The target was a DUF192 domain-containing protein from Alteromonadaceae.

Target sequence: MLRLLSLVFLVWVTTACTSVQADVVFGKARVKIGTLPDIFRVEFAHNDQQRAQGLMYRDELCPNCGMLFDFAESRIVAMWMKNTRVALDVAYFSEAGIISDIKTMAPYSLQPHPSSTEVRYALEMPAGWFAKNAVTVGQNIKIISAQKVKFR

Starting antibody Fv, with heavy (HC) and light (LC) chains each numbered sequentially: VH: EVQLVESGGGLVQPKGSLKLSCAASGFTFSGRSMNWVRQAPGKGLEWVARIDDKSKGYATYYADSVKDRFTISRDDSQSMLYLQMNNLKTEDTAMYYCVRQVDGFKGPGTFGAFQYWGQGTLVTVSA VL: DIQMTQSTSSLSASLGDRVTISCRASQDVEYGLNWYQQKPDGTVKVLIYYISHTLSGVPSRFSGSGSGTDYSLTISNLEQEDIATYFCQQSNDESPTFGGGTKLEIK

The predicted pose of the binder on its target:
């Protein structure tokens, strides 16, 4: 009786330990945002698999953490919060770095949040981050460096 | 600026064939889903076909009214979109527009509004 | 295919009026609902995408609303240049479909 309960517990523990999310590894980027003196280190999505996953499945995000998305060329884009547990805001910006849109996105929502013009980049930050830091439409985001990760 | 210029329209008899072309410029053609939309004289707009870009495997989609008669294709090196129309019917008489859609982001499949339109090329199917 | 119905094929209004054009879908199209303007010369442009969003350059007097199967385009303060035919379109699946259009005329 006790031996069977121990085996069930071991199976339960091993199943919990093997619960792995998608095997997407993101690049790294350093960005200068608006007039802020800091350089921010963010994750970098630069291929289809990385962009599709984004910040899905994250339980938390540090206060100045986020993700830069590179769409490879300017286009109208629409981000959503499918499978995204943390609340996010997004800034859309051009190749020249000019912010055209800032959108608030609720966790888990399938509502698309489209850019108003063609943009090359999106920067996702914790909800309220842009407002807290007085970052507004028309300001600049400069990509200081972007390090890609090799995938198959 | 985005430009889409259709050509190849004309008068054709029923059961005939015609190939439309669309020359694209002002954007990276190889990265965009492309569509054909038509409008019969005095009628509304009708989507005809889509071809996705290379990253989506050049997937093709057709309206039921043209399936198995029309073939959409593209040549990314020339920035050209094509529509091969076979077994034409009088109800295929329309202005044919080359259209670039707004590409959606995140999730399977791309859908969007039709943002950029050519001026159209007229196809007339009559006996 | 999802059927899109614009029950009003023609609508007359005066300059300065608020005009509402309706569109009904045969099933829920979620956020994949767009509106187009076709001018008398045949040129077409998108006004509204994702139900209520406009591209830069679209006049602020145009707005979209709705959910589920019922959608509307509103023109607040009609101008002469707004004389056109307006089409709704669903883009929720791989087979997008248009409404029949609503022709807007000046009284």
């Amino acid at each position: 009786m006790l031996r069977l309960l121990s085996l069930v517990f071991l199976v339960w523990v091993t199943t919990a330990c093997t619960s792995v999310q998608a095997d997407v590894v993101f690049g790294k980027a350093r960005v200068k945002i608006g007039t802020l003196p800091d350089i921010f280190r963010v994750e970098f999505a630069h291929n289809d698999q990385q962009r599709a996953q984004g910040l899905m499945y994250r339980d938390e995000l540090c206060p100045n953490c986020g993700m830069l998305f590179d769409f490879a060329e300017s286009r109208i884009v629409a981000m959503w919060m499918k499978n995204t547990r943390v609340a996010l805001d997004v800034a859309y910006f051009s190749e020249a770095g000019i912010i055209s849109d800032i959108k608030t996105m609720a966790p888990y929502s399938l509502q698309p949040h489209p850019s108003s013009t063609e943009v090359r980049y999106a920067l996702e930050m914790p909800a309220g981050w842009f407002a807290k830091n007085a970052v507004t439409v028309g300001q600049n985001i400069k990509i200081i460096s972007a390090q890609k990760v090799k995938f198959r | 600026e985005v430009q889409l210029v259709e050509s190849g329209g004309g008068l054709v008899q029923p059961k005939g064939s015609l190939k439309l072309s669309c020359a694209a410029s002002g954007f990276t053609f190889s990265g965009r889903s492309m569509n054909w939309v038509r409008q019969a004289p005095g009628k509304g707009l009708e989507w005809v076909a889509r071809i996705d870009d290379k990253s989506k495997g050049y997937a093709t989609y057709y309206a039921d009214s043209v399936k198995d008669r029309f073939t959409i294709s593209r040549d990314d090196s020339q920035s050209m979109l094509y529509l091969q129309m076979n077994n034409l019917k009088t109800e295929d008489t329309a202005m044919y527009y080359c259209v670039r859609q707004v590409d959606g982001f995140k999730g399977p499949g791309t859908f969007g509004a039709f943002q950029y339109w050519g001026q159209g090329t007229l196809v007339t199917v009559s006996a | 295919d999802i059927q899109m119905t614009q029950s009003t094929s023609s609508l007359s209004a005066s300059l300065g009026d608020r005009v509402t054009i309706s569109c009904r879908a045969s099933q829920d199209v979620e956020y994949g609902l767009n509106w187009y303007q076709q001018k008398p010369d045949g040129t077409v442009k998108v006004l509204i995408y994702y139900i209520s969003h406009t591209l830069s350059g679209v006049p602020s007097r145009f707005s979209g609303s709705g959910s589920g199967t019922d959608y509307s385009l509103t023109i607040s303060n009609l101008e002469q240049e707004d004389i056109a035919t307006y089409f709704c379109q669903q883009s929720n699946d791989e087979s997008p479909t248009f409404g029949g259009g609503t022709k807007l005329e000046i009284k």

Nothing was tested at the bench; all structures and binding effects are computed predictions.

The first mutant combined HC Ser55Ala with LC Tyr49Lys. The serine grazed target Asp48, while the framework tyrosine lay against target Ile76 and Pro114 and hydrogen-bonded to the Ser115 backbone. The mutant was predicted to associate far less readily than the starting design. No reliable complex emerged. A charged lysine may suit that nonpolar patch poorly, although the changes were not separated.

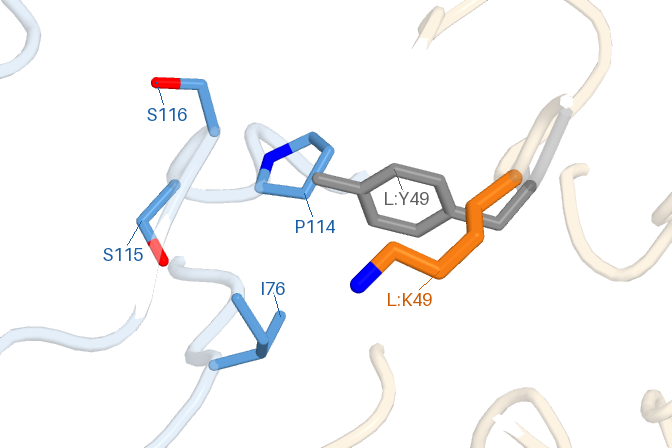
LC Tyr49Lys overlaid on the starting pose, with the old side chain gray, the new orange, and target Ile76, Pro114, Ser115 and Ser116 blue. Only one of the repeated predictions is pictured each time, with dashes for its possible hydrogen bonds; only those that persist from model to model count as bonds in the text.

HC Tyr116His was paired with LC Tyr31His. The former tyrosine brushed target Glu118, and the latter rested on target Gln111 and Pro112. With these changes introduced, modelled binding weakened sharply. The binder could not be placed with confidence. Histidine is smaller and more polar than tyrosine, which could have mattered at either site.

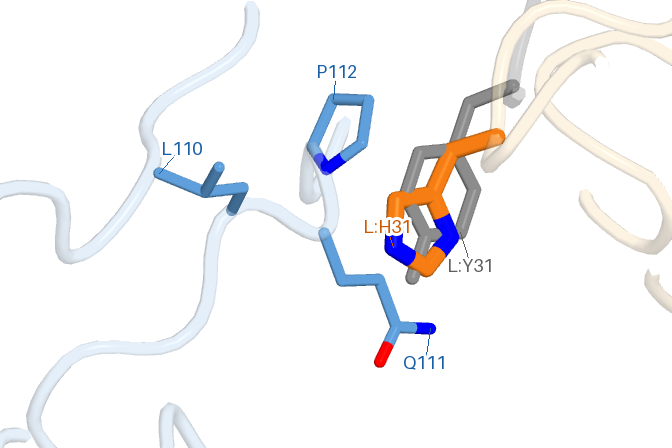
LC Tyr31His beside target Leu110, Gln111 and Pro112.

LC Tyr31Leu and Tyr50Met replaced the rings covering target Gln111 and Pro112, and target Ala78, Pro112 and Pro114, respectively. Given this pair, the binder was expected to bind much worse. Its placement was again uncertain. Aromatic faces stack well on proline, so hydrophobicity alone may have been insufficient at one or both positions.

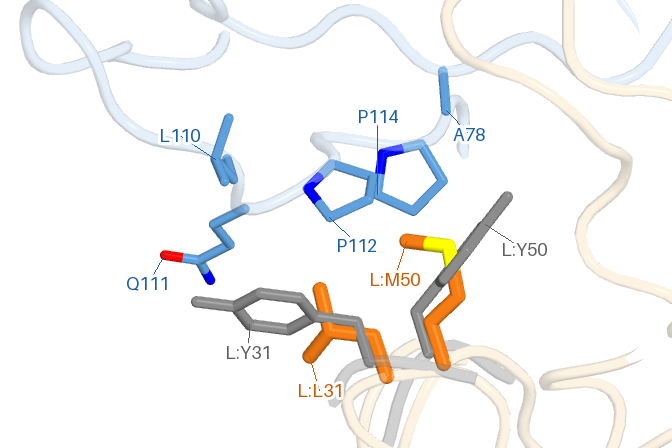
LC Tyr31Leu and Tyr50Met with target Ala78, Gln111, Pro112 and Pro114.

LC Tyr49Val and Leu55Lys altered two neighbors of target Ile76, the tyrosine also reaching Pro114 and Ser115. As a result, much predicted affinity was lost, and the starting design remained the current lead. No dependable pose was found. A shortened side chain and an added charge could each have spoiled the nonpolar cover over the isoleucine.

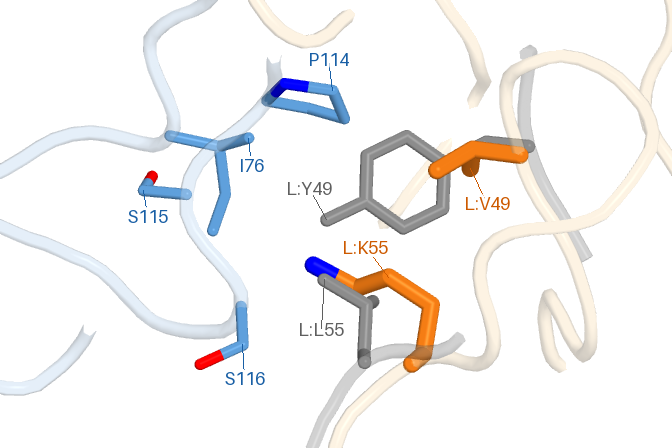
LC Tyr49Val and Leu55Lys overlaid on the starting pose near target Ile76 and Pro114.

LC Tyr49Phe removed the hydroxyl from that same ring, and LC Ser56Thr changed a CDR-L2 residue hydrogen-bonded to the backbone of target Ser116. This mutant was predicted to associate more readily and became the current lead. Phe49 still covered target Ile76 and Pro114 but gave up the bond to Ser115. Thr56 kept the serine's bonds and also engaged the target Ser116 side chain. Either change might have supplied the gain.

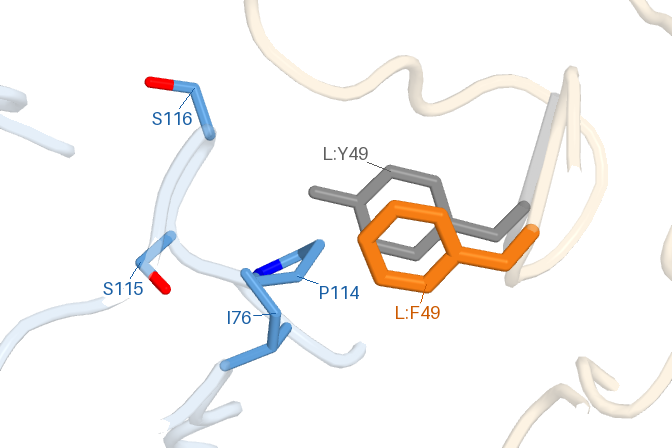
LC Tyr49Phe among target Ile76, Pro114, Ser115 and Ser116.

LC Phe49Tyr alone returned the hydroxyl to the ring lying on target Ile76 and Pro114. Once it was introduced, computed binding weakened, and phenylalanine was retained. The bond to the target Ser115 backbone had nevertheless reappeared. A hydroxyl must shed water to enter an interface, and this bond perhaps did not repay that cost.

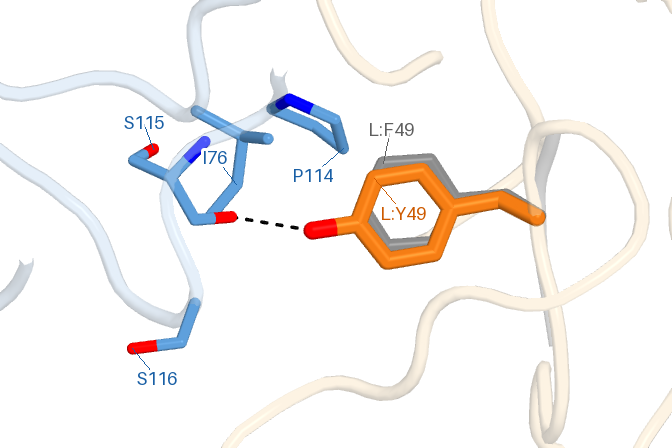
LC Phe49Tyr among target Ile76, Pro114, Ser115 and Ser116.

HC Phe105Val shrank a CDR-H3 residue that leaned on target Arg51 and Phe71 in the current lead. With valine, the binder was expected to bind about as well, and the change was not adopted. Val105 touched target Phe71 and Val77, suggesting that a smaller hydrophobic group could find equivalent packing.

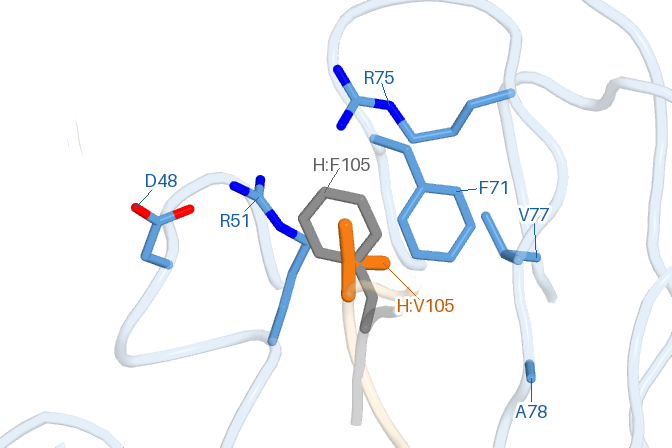
HC Phe105Val near target Arg51, Phe71 and Val77.

HC Gln115Asp replaced a CDR-H3 residue in marginal contact with target Ile76 and Glu118. Predicted affinity fell as a result, and glutamine stayed. Asp115 brought a negative charge close to target Glu118, which lost a hydrogen bond from HC Tyr116. Repulsion probably outweighed new contacts from HC Thr28 and Gly31 to target Glu73 and Arg75.

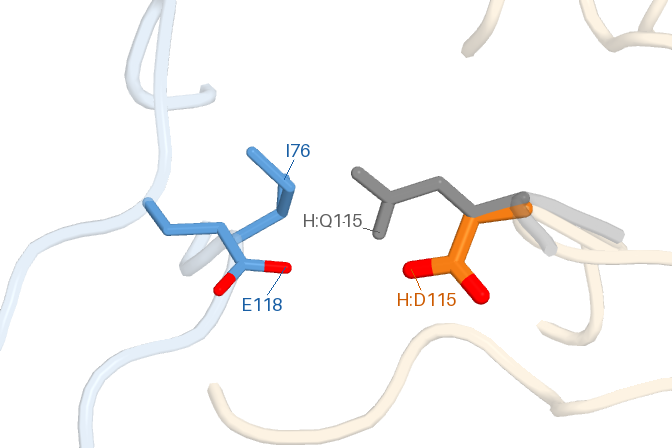
HC Gln115Asp beside target Ile76 and Glu118.

HC Val102His and Pro108Phe were made together in CDR-H3, where the valine met target Ile76 and the proline met target Trp80 and Pro112. The mutant was predicted to associate far less readily than the current lead and was set aside. It yielded no trustworthy complex. Polarity beside the isoleucine, or added bulk and lost rigidity in the loop, could have been responsible.

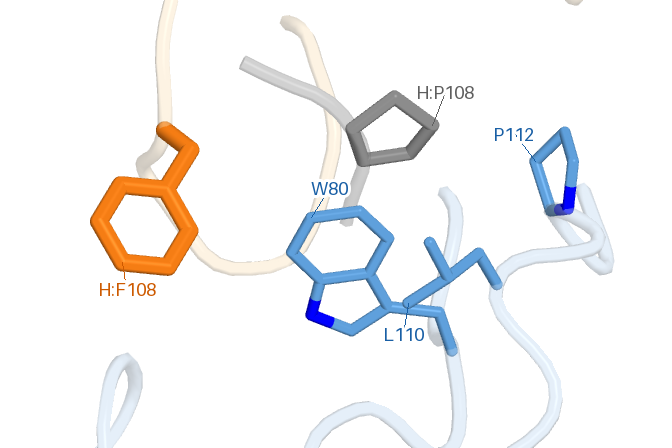
HC Pro108Phe overlaid on the current lead's pose near target Trp80, Leu110 and Pro112.

HC Arg32Leu accompanied another LC Phe49Tyr change over target Ile76 and Pro114. The CDR-H1 arginine had formed a salt bridge with target Glu73, bonded to the Ser74 backbone and lain against Arg75 despite their like charges. With both introduced, modelled binding weakened greatly, and neither was kept. Leu32 merely grazed target Arg75, while Tyr49 again bonded to target Ser115. Because the tyrosine alone had cost less, losing the arginine's polar contacts probably deepened the decline.

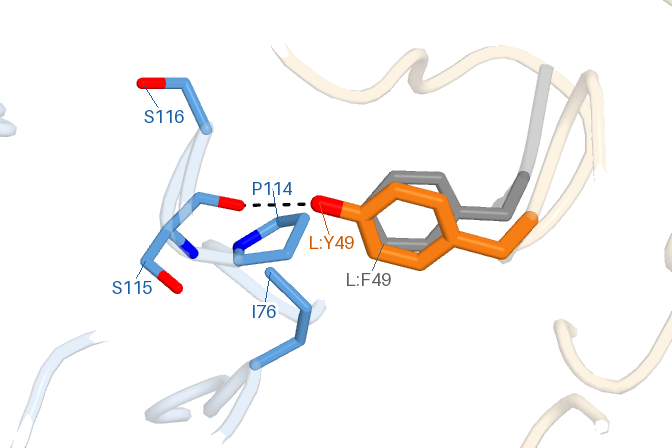
LC Phe49Tyr in the double mutant, with target Ile76, Pro114, Ser115 and Ser116.

HC Asp103Thr removed the CDR-H3 carboxylate that paired with target Arg75. Given threonine, the binder was expected to bind much as before, and the current lead stood. Thr103 only brushed target Ile76. The salt bridge apparently contributed little overall, as is common when water competes for both charges.

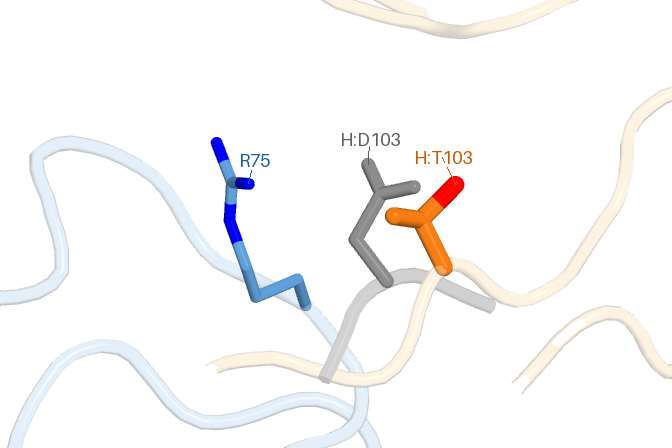
HC Asp103Thr beside target Arg75.

LC His53Asn changed a CDR-L2 residue resting on target Pro114. Predicted affinity was gained as a result, and the mutant became the current lead. Asn53 rested on the same proline, so the contacts did not explain the improvement.

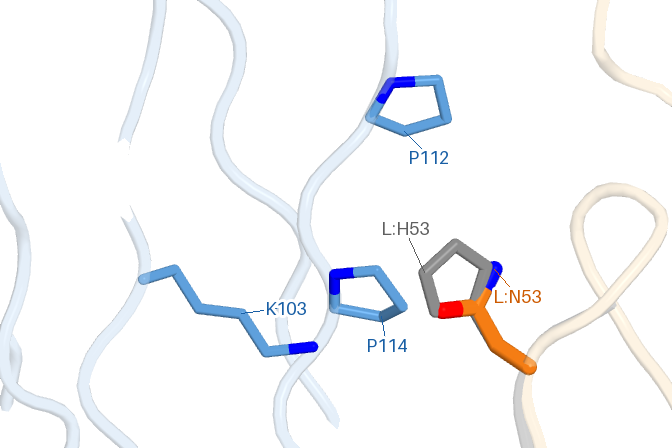
LC His53Asn near target Lys103, Pro112 and Pro114.

HC Gly31Leu was combined with HC Lys106Val. The glycine had no consistent partner, while the CDR-H3 lysine lay along target Met79 and Trp80. The mutant was predicted to associate more readily, and both changes were carried forward. Leu31 lightly touched target Ala72, Glu73 and Arg75. Val106 nestled against target Arg51, Phe71 and Met79 and bonded backbone to backbone with Ala78. HC Gly104 gained similar bonds to target Ile76 and Ala78, and HC Gln115 bonded to target Glu118. Valine favors an extended backbone and may have encouraged this strand-like pairing, but its contribution was not isolated.

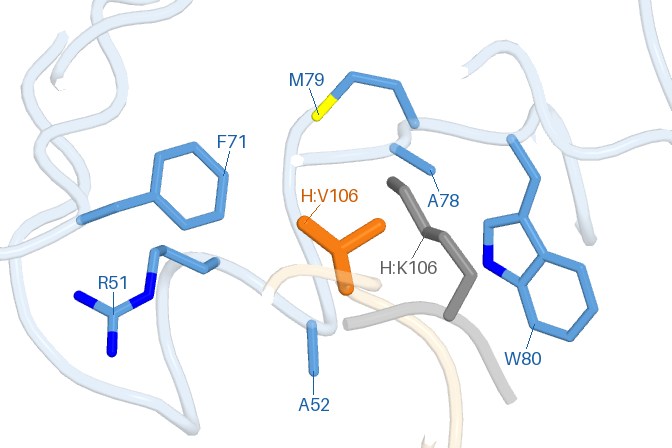
HC Lys106Val among target Arg51, Phe71, Ala78, Met79 and Trp80.

LC Leu55Thr shortened a side chain seated on target Ile76. When it was introduced, computed binding weakened, so leucine remained. Thr55 made only glancing contact with target Ile76 and Ser116, and was probably too short and polar to cover the isoleucine.

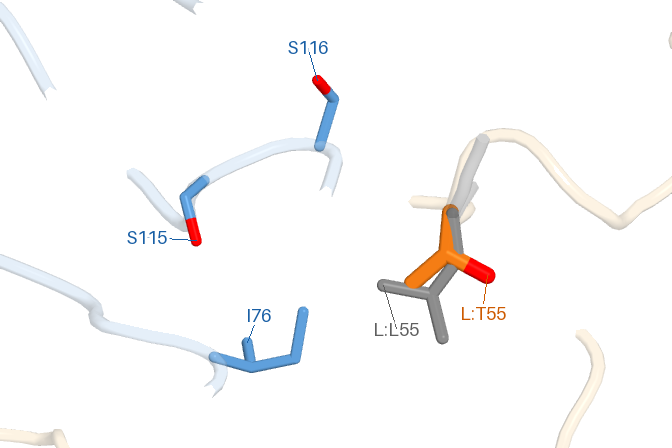
LC Leu55Thr near target Ile76, Ser115 and Ser116.

HC Gly109Pro changed a CDR-H3 residue with no persistent target contact. With proline, the binder was expected to bind better, and this mutant became the current lead. Pro109 had no lasting contact either. Its ring restricts the backbone and may have held the loop nearer its bound shape.

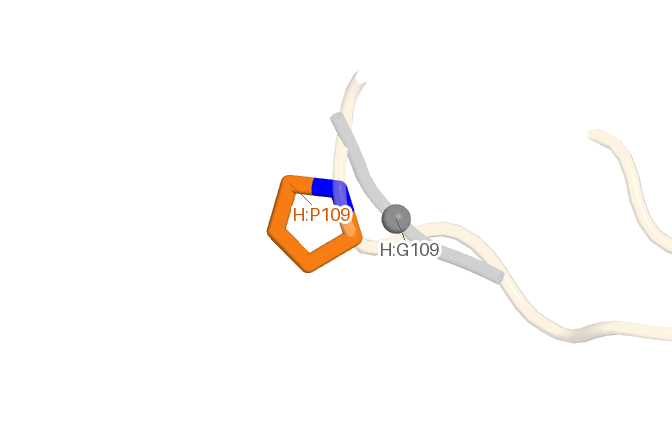
HC Gly109Pro, with no target residue close enough to be drawn.

LC Phe49Gly deleted the side chain covering target Ile76 and Pro114. As a result, predicted affinity dropped steeply. Gly49 made no steady contact, HC Ser55 and Lys56 lost their hold on target Asp48, and HC Gly104 lost its bond to target Ile76. Despite some new packing elsewhere, the missing ring appeared to unsettle the wider interface.

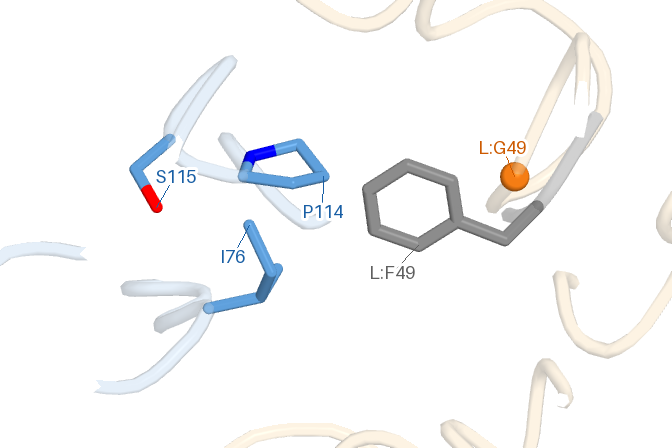
LC Phe49Gly near target Ile76, Pro114 and Ser115.

The best design carried HC Gly31Leu, Lys106Val and Gly109Pro with LC Tyr49Phe, His53Asn and Ser56Thr. It formed a confidently modelled complex and was predicted to bind far better than the starting antibody.

Final sequence: VH: EVQLVESGGGLVQPKGSLKLSCAASGFTFSLRSMNWVRQAPGKGLEWVARIDDKSKGYATYYADSVKDRFTISRDDSQSMLYLQMNNLKTEDTAMYYCVRQVDGFVGPPTFGAFQYWGQGTLVTVSA VL: DIQMTQSTSSLSASLGDRVTISCRASQDVEYGLNWYQQKPDGTVKVLIFYISNTLTGVPSRFSGSGSGTDYSLTISNLEQEDIATYFCQQSNDESPTFGGGTKLEIK

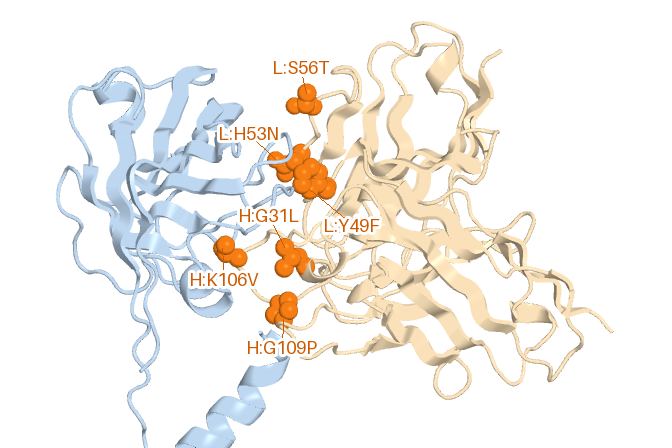
The final complex, with the target pale blue, the binder pale orange and the changed side chains as orange spheres.

The predictions favored nonpolar cover over target Ile76 and Pro114, best supplied by phenylalanine at LC 49 and leucine at LC 55, with HC Val102 alongside and asparagine at LC 53. Tyrosines at LC 31 and 50 covered the target's proline-rich loop, although their replacements were tried only in pairs. In CDR-H3, the favored arrangement paired the backbone of Gly104 and Val106 with target Ile76 and Ala78, set Pro108 on target Trp80 and placed a presumably stiffening proline at 109. Around this core, HC Arg32 met target Glu73, HC Ser55 and Lys56 met target Asp48, HC Arg100, Gln115 and Tyr116 met target Glu118, and LC Thr56 bonded to target Ser116.

HC 103 and 105 tolerated the changes tried. The predictions argued against removing the ring at LC 49 or adding a hydroxyl to it, putting a short polar residue at LC 55, placing an acid beside target Glu118 and, less directly, giving up the arginine at HC 32.